The target, a bacterial acetamidase (possibly a single domain of it): MKAILRFAPATHFITMGLHPDLNEAARIATREMIDFLVSEKGMTRDEAYQLSSLAVDLHVTQVVDDTKGIHAMLPKAIFR

The starting design, a 76-residue minibinder: SRKERILNRLAEFRRELREEIAGEPDAEKREEAEAFFARKALELLRLFKNNPFLSEEEFEKQIDKIAEEALEAVRQ

Two binder helices covered the site. On the first, Leu7, Leu10 and Arg14 lay against the target's Gln50, Leu54 and Ala55, while Lys3 paired with target Asp46, and Arg14 and Arg18 with target Asp57. The second helix ran from the target's Ala77 and Ile78 across to its Glu47. Every structure and binding effect described here is a computed prediction, not a measurement. Each trial mutated the reference, meaning the best binder so far.

Trial 1 put alanine in place of Arg14 and ranked worse. Besides its salt bridge, the arginine had hydrogen-bonded to the backbone of target Leu54. Alanine can do neither, which may be why no reliable pose emerged.

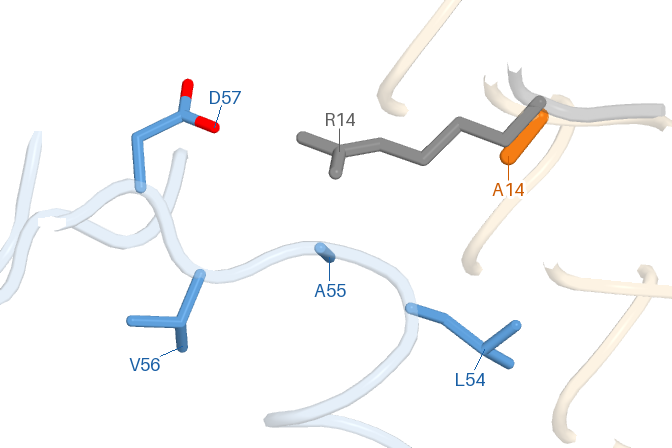
Alanine in place of Arg14 near target Leu54 and Asp57, with the old side chain gray, the new one orange and target residues blue. Here and below, any dashes link polar atoms that lie close in one sampled model; the text follows the consensus of the predictions, so the two can differ.

With tryptophan in place of Arg14, trial 2 ranked far worse. The binder could not be placed with confidence, suggesting that bulk was no substitute for a flexible, positive side chain beside target Asp57.

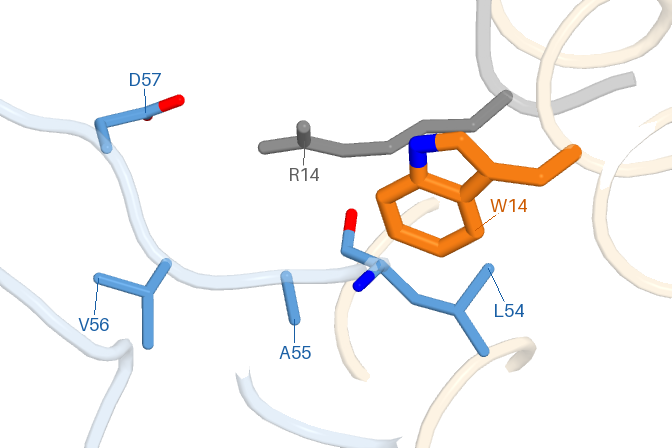
Tryptophan in place of Arg14, beside target Leu54 through Asp57.

Trial 3, with serine in place of Lys3 and valine in place of Arg14, underperformed badly in silico. It removed the charges that had paired with target Asp46 and Asp57, and its pose was uncertain. Either loss could have contributed.

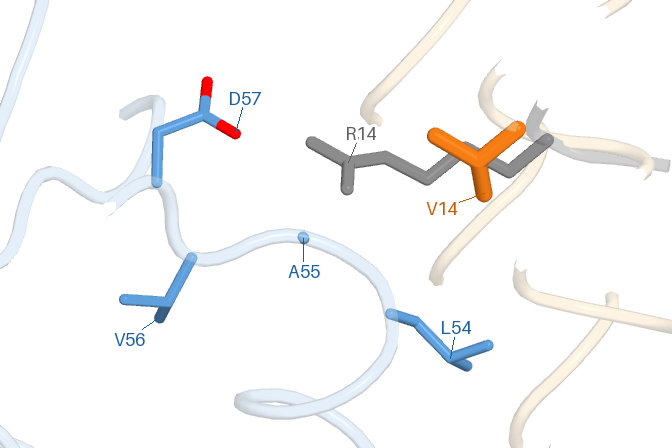
Valine in place of Arg14, beside target Leu54 through Asp57.

Glycine in place of Ala35 and histidine in place of Arg39 ranked far worse in trial 4. Both original residues had met target Ala77, the alanine by packing and the arginine through a hydrogen bond to its backbone. Glycine can loosen a helix and histidine has less reach, possible reasons why no dependable pose was found.

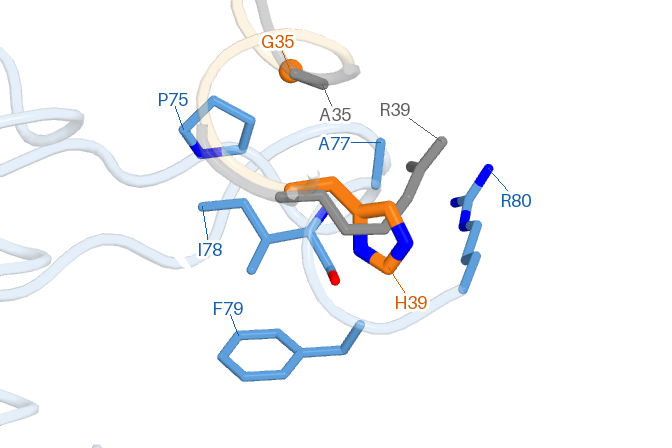
Glycine in place of Ala35 and histidine in place of Arg39, near target Ala77 and Ile78.

Trial 5 combined asparagine in place of Arg14 with arginine in place of Lys49, and underperformed. Its pose was unresolved. Lys49 had only grazed target Thr44, so losing Arg14's contacts seems the likelier cause, though the mutations were not separated.

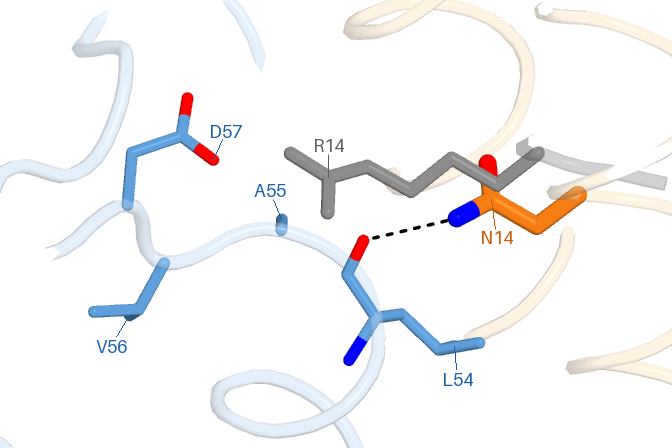
Asparagine in place of Arg14, beside target Leu54 through Asp57.

In trial 6, leucine in place of Arg18 and serine in place of Leu45 ranked far worse. One removed a charge partner of target Asp57, and the other shortened the side chain resting on target Gln50. No convincing complex was predicted.

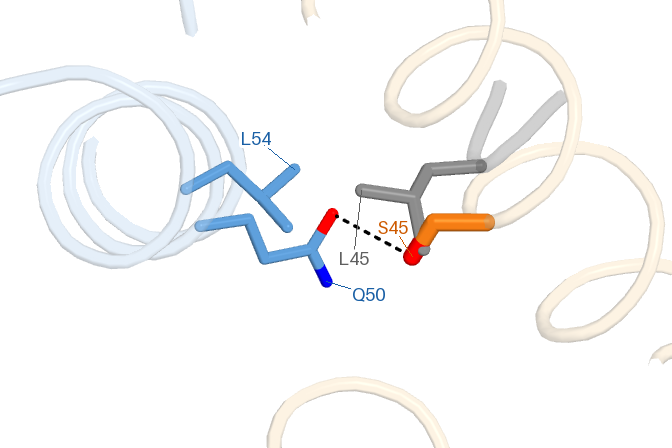
Serine in place of Leu45, near target Gln50 and Leu54.

Trial 7 put phenylalanine in place of Ala35 and asparagine in place of Arg46, and underperformed by a wide margin. The ring may have crowded target Ala77, and neutral asparagine could not keep the salt bridge to target Glu47, but the pose was too uncertain to tell which mattered.

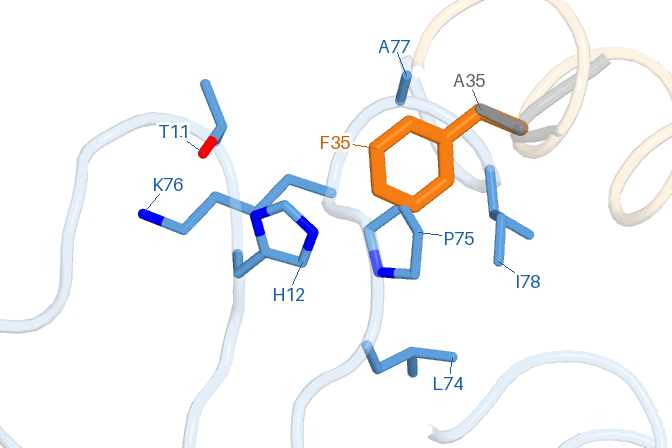
Phenylalanine in place of Ala35, laid onto the earlier design's pose near target Pro75, Ala77 and Ile78.

Isoleucine in place of Glu31 outperformed the starting design in trial 8. The glutamate had scarcely reached target His12, whereas isoleucine packed against both Thr11 and His12. Its branched hydrocarbon probably suited the threonine methyl group and histidine ring better than a carboxylate did. Binder Glu32 also gained a salt bridge to target Arg80. This design became the reference.

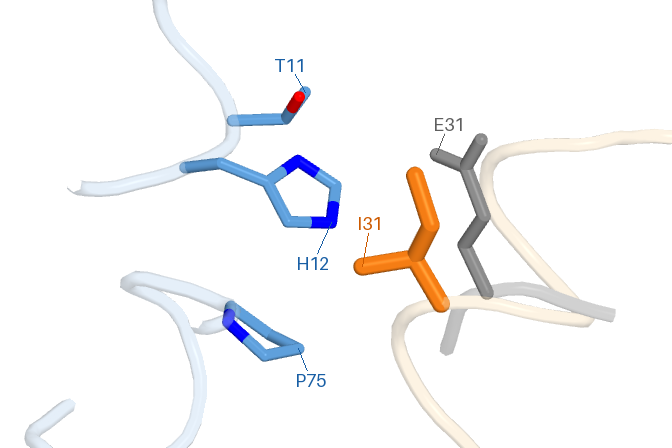
Isoleucine in place of Glu31, near target Thr11, His12 and Pro75.

Trial 9 added valine in place of Ala11 and glycine in place of Phe53, and ranked better. Alanine had only brushed target Leu54, while the larger valine rested on target Ser53. Binder Leu7 also reached that serine, and target Leu54 gained packing from binder Ala41 while losing it from Leu10. The binder's loop position 53 had no lasting target contact before or after. Valine offers the more visible explanation, but neither mutation was tested alone. Both were carried forward.

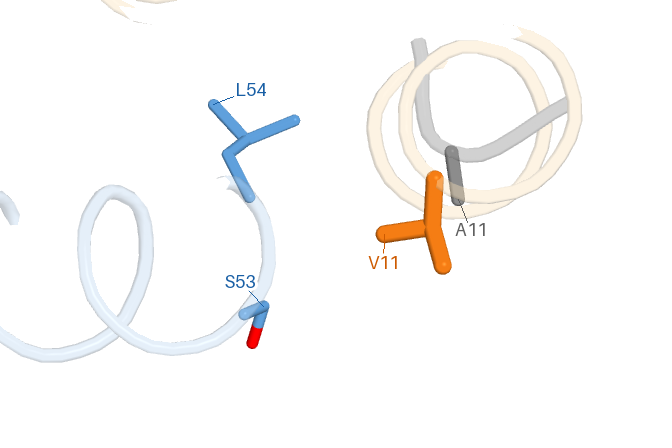
Valine in place of Ala11, near target Ser53 and Leu54.

Tyrosine in place of Arg39 ranked worse than this new reference in trial 10. The hydrogen bond to the backbone of target Ala77 disappeared, and the ring only skimmed target Ile78, apparently too little to compensate.

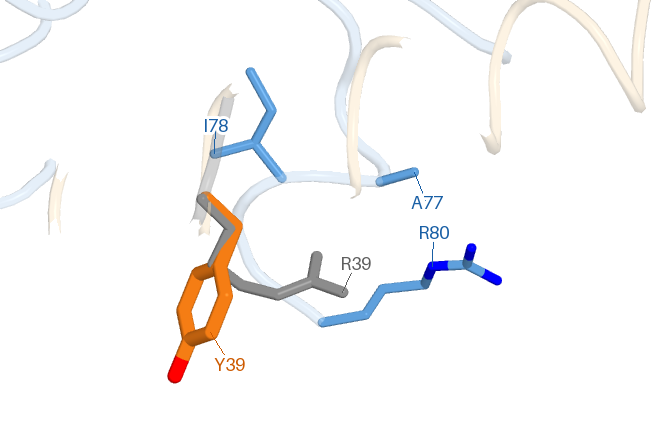
Tyrosine in place of Arg39, near target Ala77, Ile78 and Arg80.

Trial 11, with glutamate in place of Lys3 and lysine in place of Ala41, underperformed heavily. No trustworthy pose emerged. Glutamate might repel target Asp46, while lysine brought length and charge where alanine had met the nonpolar target Leu54.

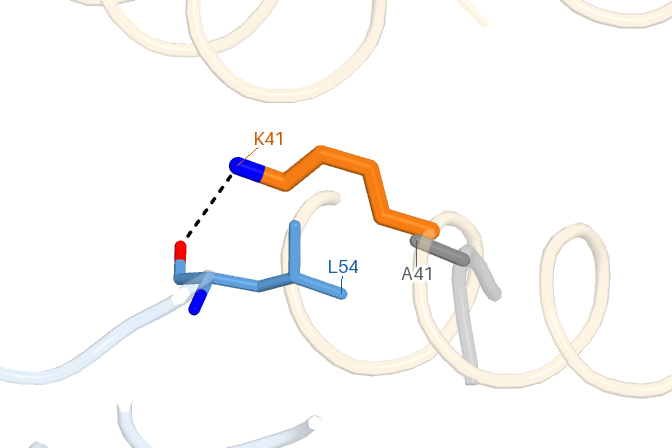
Lysine in place of Ala41, near target Leu54.

Isoleucine in place of Arg39 and tryptophan in place of Ala41 ranked far worse in trial 12. Isoleucine's side chain cannot hydrogen-bond to target Ala77, and tryptophan may have been too large beside target Leu54. The binder's placement was again doubtful.

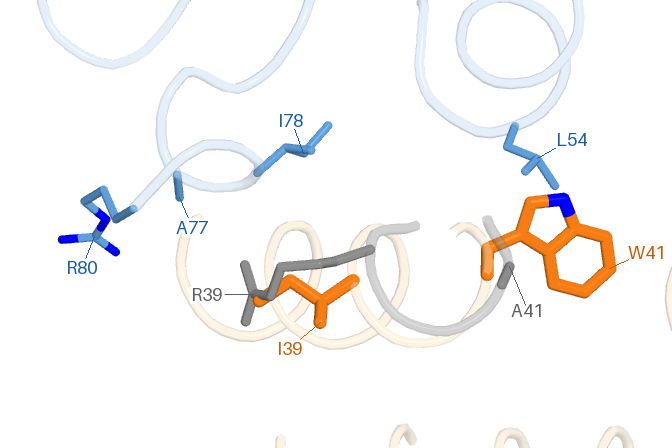
Isoleucine in place of Arg39 and tryptophan in place of Ala41, laid onto the earlier design's pose near target Leu54, Ala77 and Ile78.

For trial 13, glutamine in place of Lys3 and isoleucine in place of Leu10 gave a far worse ranking. Isoleucine packed against target Leu54, but the salt bridge to target Asp46 vanished, as did the packing of binder Val11 and Ala41. The losses seem to have outweighed the local gain.

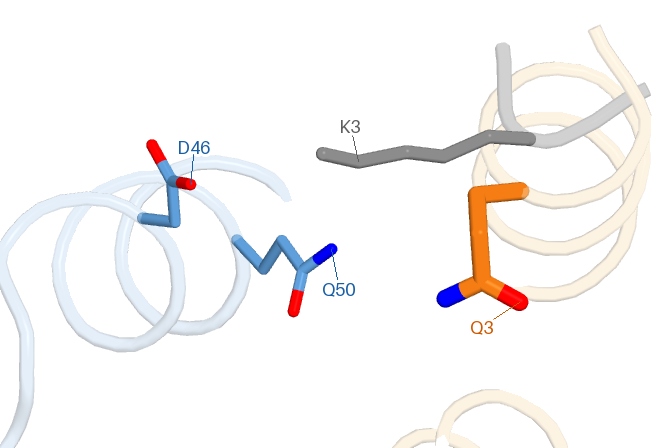
Glutamine in place of Lys3, near target Asp46 and Gln50.

Trial 14 put tyrosine in place of Ala35 and greatly underperformed in silico. Alanine had nestled against target Ala77 and Ile78, whereas the variant had no credible pose. This single mutation suggests there was little room for a ring, consistent with trial 7.

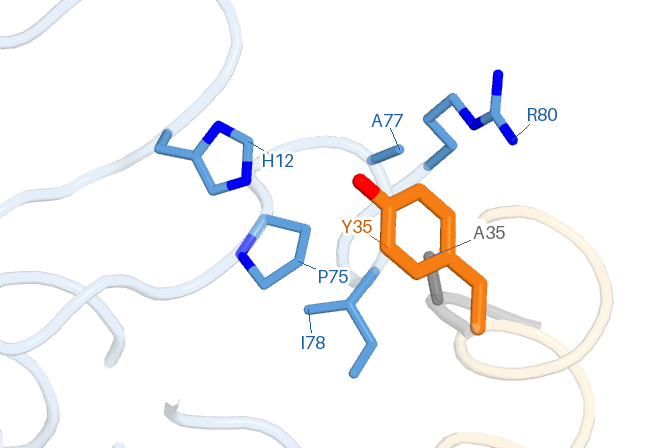
Tyrosine in place of Ala35, near target Pro75, Ala77 and Ile78.

Trial 15 returned to alanine in place of Arg14 and ranked about level with the reference, which was kept. The salt bridge to target Asp57 and the hydrogen bonds to the target backbone were lost. Binder Val11 took over packing on target Leu54 from Leu7. That valine was absent in trial 1 and may have cushioned the loss, although the contacts do not fully explain the tolerance. The cost of a mutation can depend on the rest of the design.

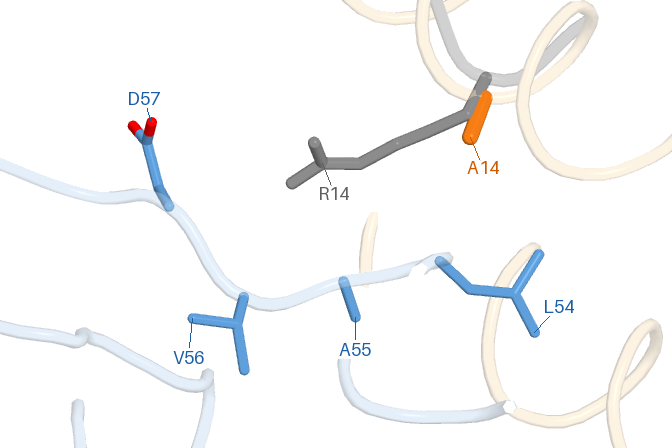
Alanine in place of Arg14, beside target Leu54 through Asp57.

With tyrosine in place of Val11 and methionine in place of Leu45, trial 16 ranked far worse. Tyrosine touched target Ser53 and Leu54, and binder Leu10 and Leu42 gained packing. However, methionine hardly reached target Gln50, binder Leu7 left target Ser53, and Arg14 lost its hold on target Ala55. The ring may have displaced its neighbours, though methionine could share the blame.

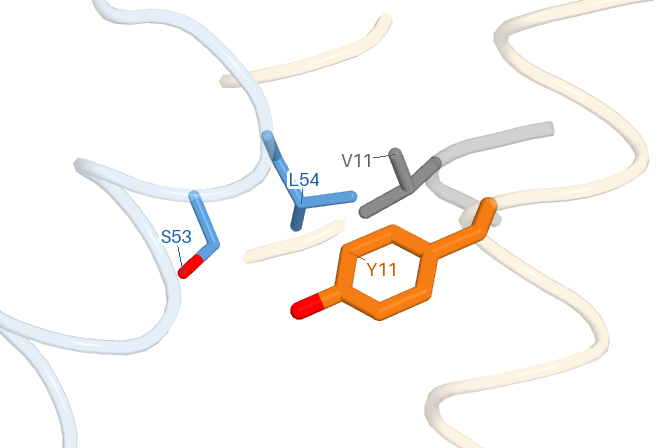
Tyrosine in place of Val11, near target Ser53 and Leu54.

Trial 17 paired serine in place of Ala38 with methionine in place of Leu45, and underperformed sharply. The positions kept their respective target partners, Ile78 and Gln50, but binder Leu7 lost target Leu54 and Val11 lost target Ser53. A hydroxyl may sit poorly against isoleucine, yet the contacts leave the size of the drop unexplained.

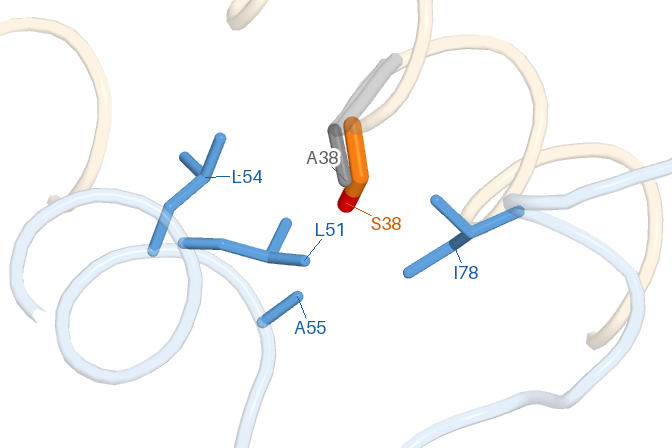
Serine in place of Ala38, near target Leu51, Leu54 and Ile78.

In trial 18, lysine in place of Arg18 and glycine in place of Ala41 outperformed the reference. Lysine preserved the salt bridge to target Asp57, and glycine made only slight contact with target Leu54. Binder Leu10 regained that leucine, while Arg14 added hydrogen bonds to the backbone of target Ser53 and Val56. Smaller side chains may have let the first helix settle differently, but neither mutation can be credited alone. Both were kept.

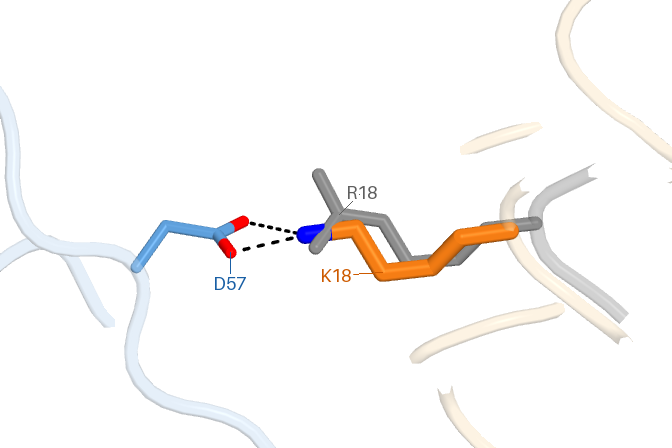
Lysine in place of Arg18, near target Asp57.

That design was the best overall, carrying Val11, Lys18, Ile31, Gly41 and Gly53. It ranked far better than the start and had a confidently predicted interface.

Its sequence: SRKERILNRLVEFRRELKEEIAGEPDAEKRIEAEAFFARKGLELLRLFKNNPGLSEEEFEKQIDKIAEEALEAVRQ

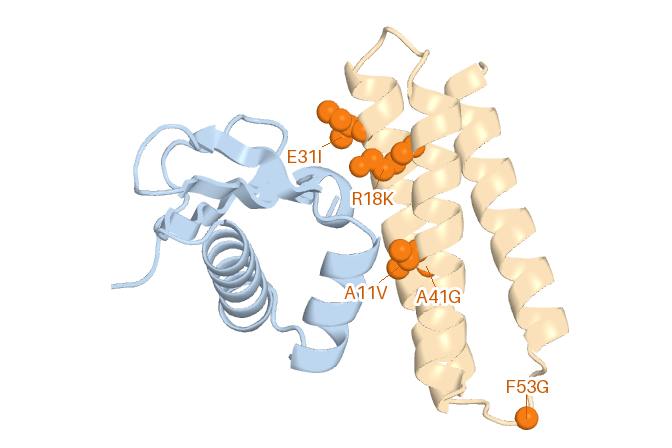
The final complex, with the target pale blue, the binder pale orange and side chains that differ from the start as orange spheres.

The predictions favor a binder that covers the target's Gln50, Ser53 and Leu54 with moderate nonpolar side chains, here Leu7, Leu10, Val11 and Leu45, and reaches target Thr11 and His12 with Ile31. Around these, they favor positive residues at binder positions 3, 18 and 46, facing target Asp46, Asp57 and Glu47, although those positions were only ever changed alongside others. Binder Arg39 and Arg14 supply hydrogen bonds to the target backbone, with Arg14 mattering in the starting design but replaceable by alanine in a later one.

They also favor small residues at binder positions 35, 38 and 41, close against target Ala77, Ile78 and Leu54. The clearest things to avoid are aromatic rings at binder positions 14, 35 and 39. Paired mutations argue more tentatively against bulk at 41, a ring at 11, a hydroxyl at 38 and replacing Lys3 or Leu45.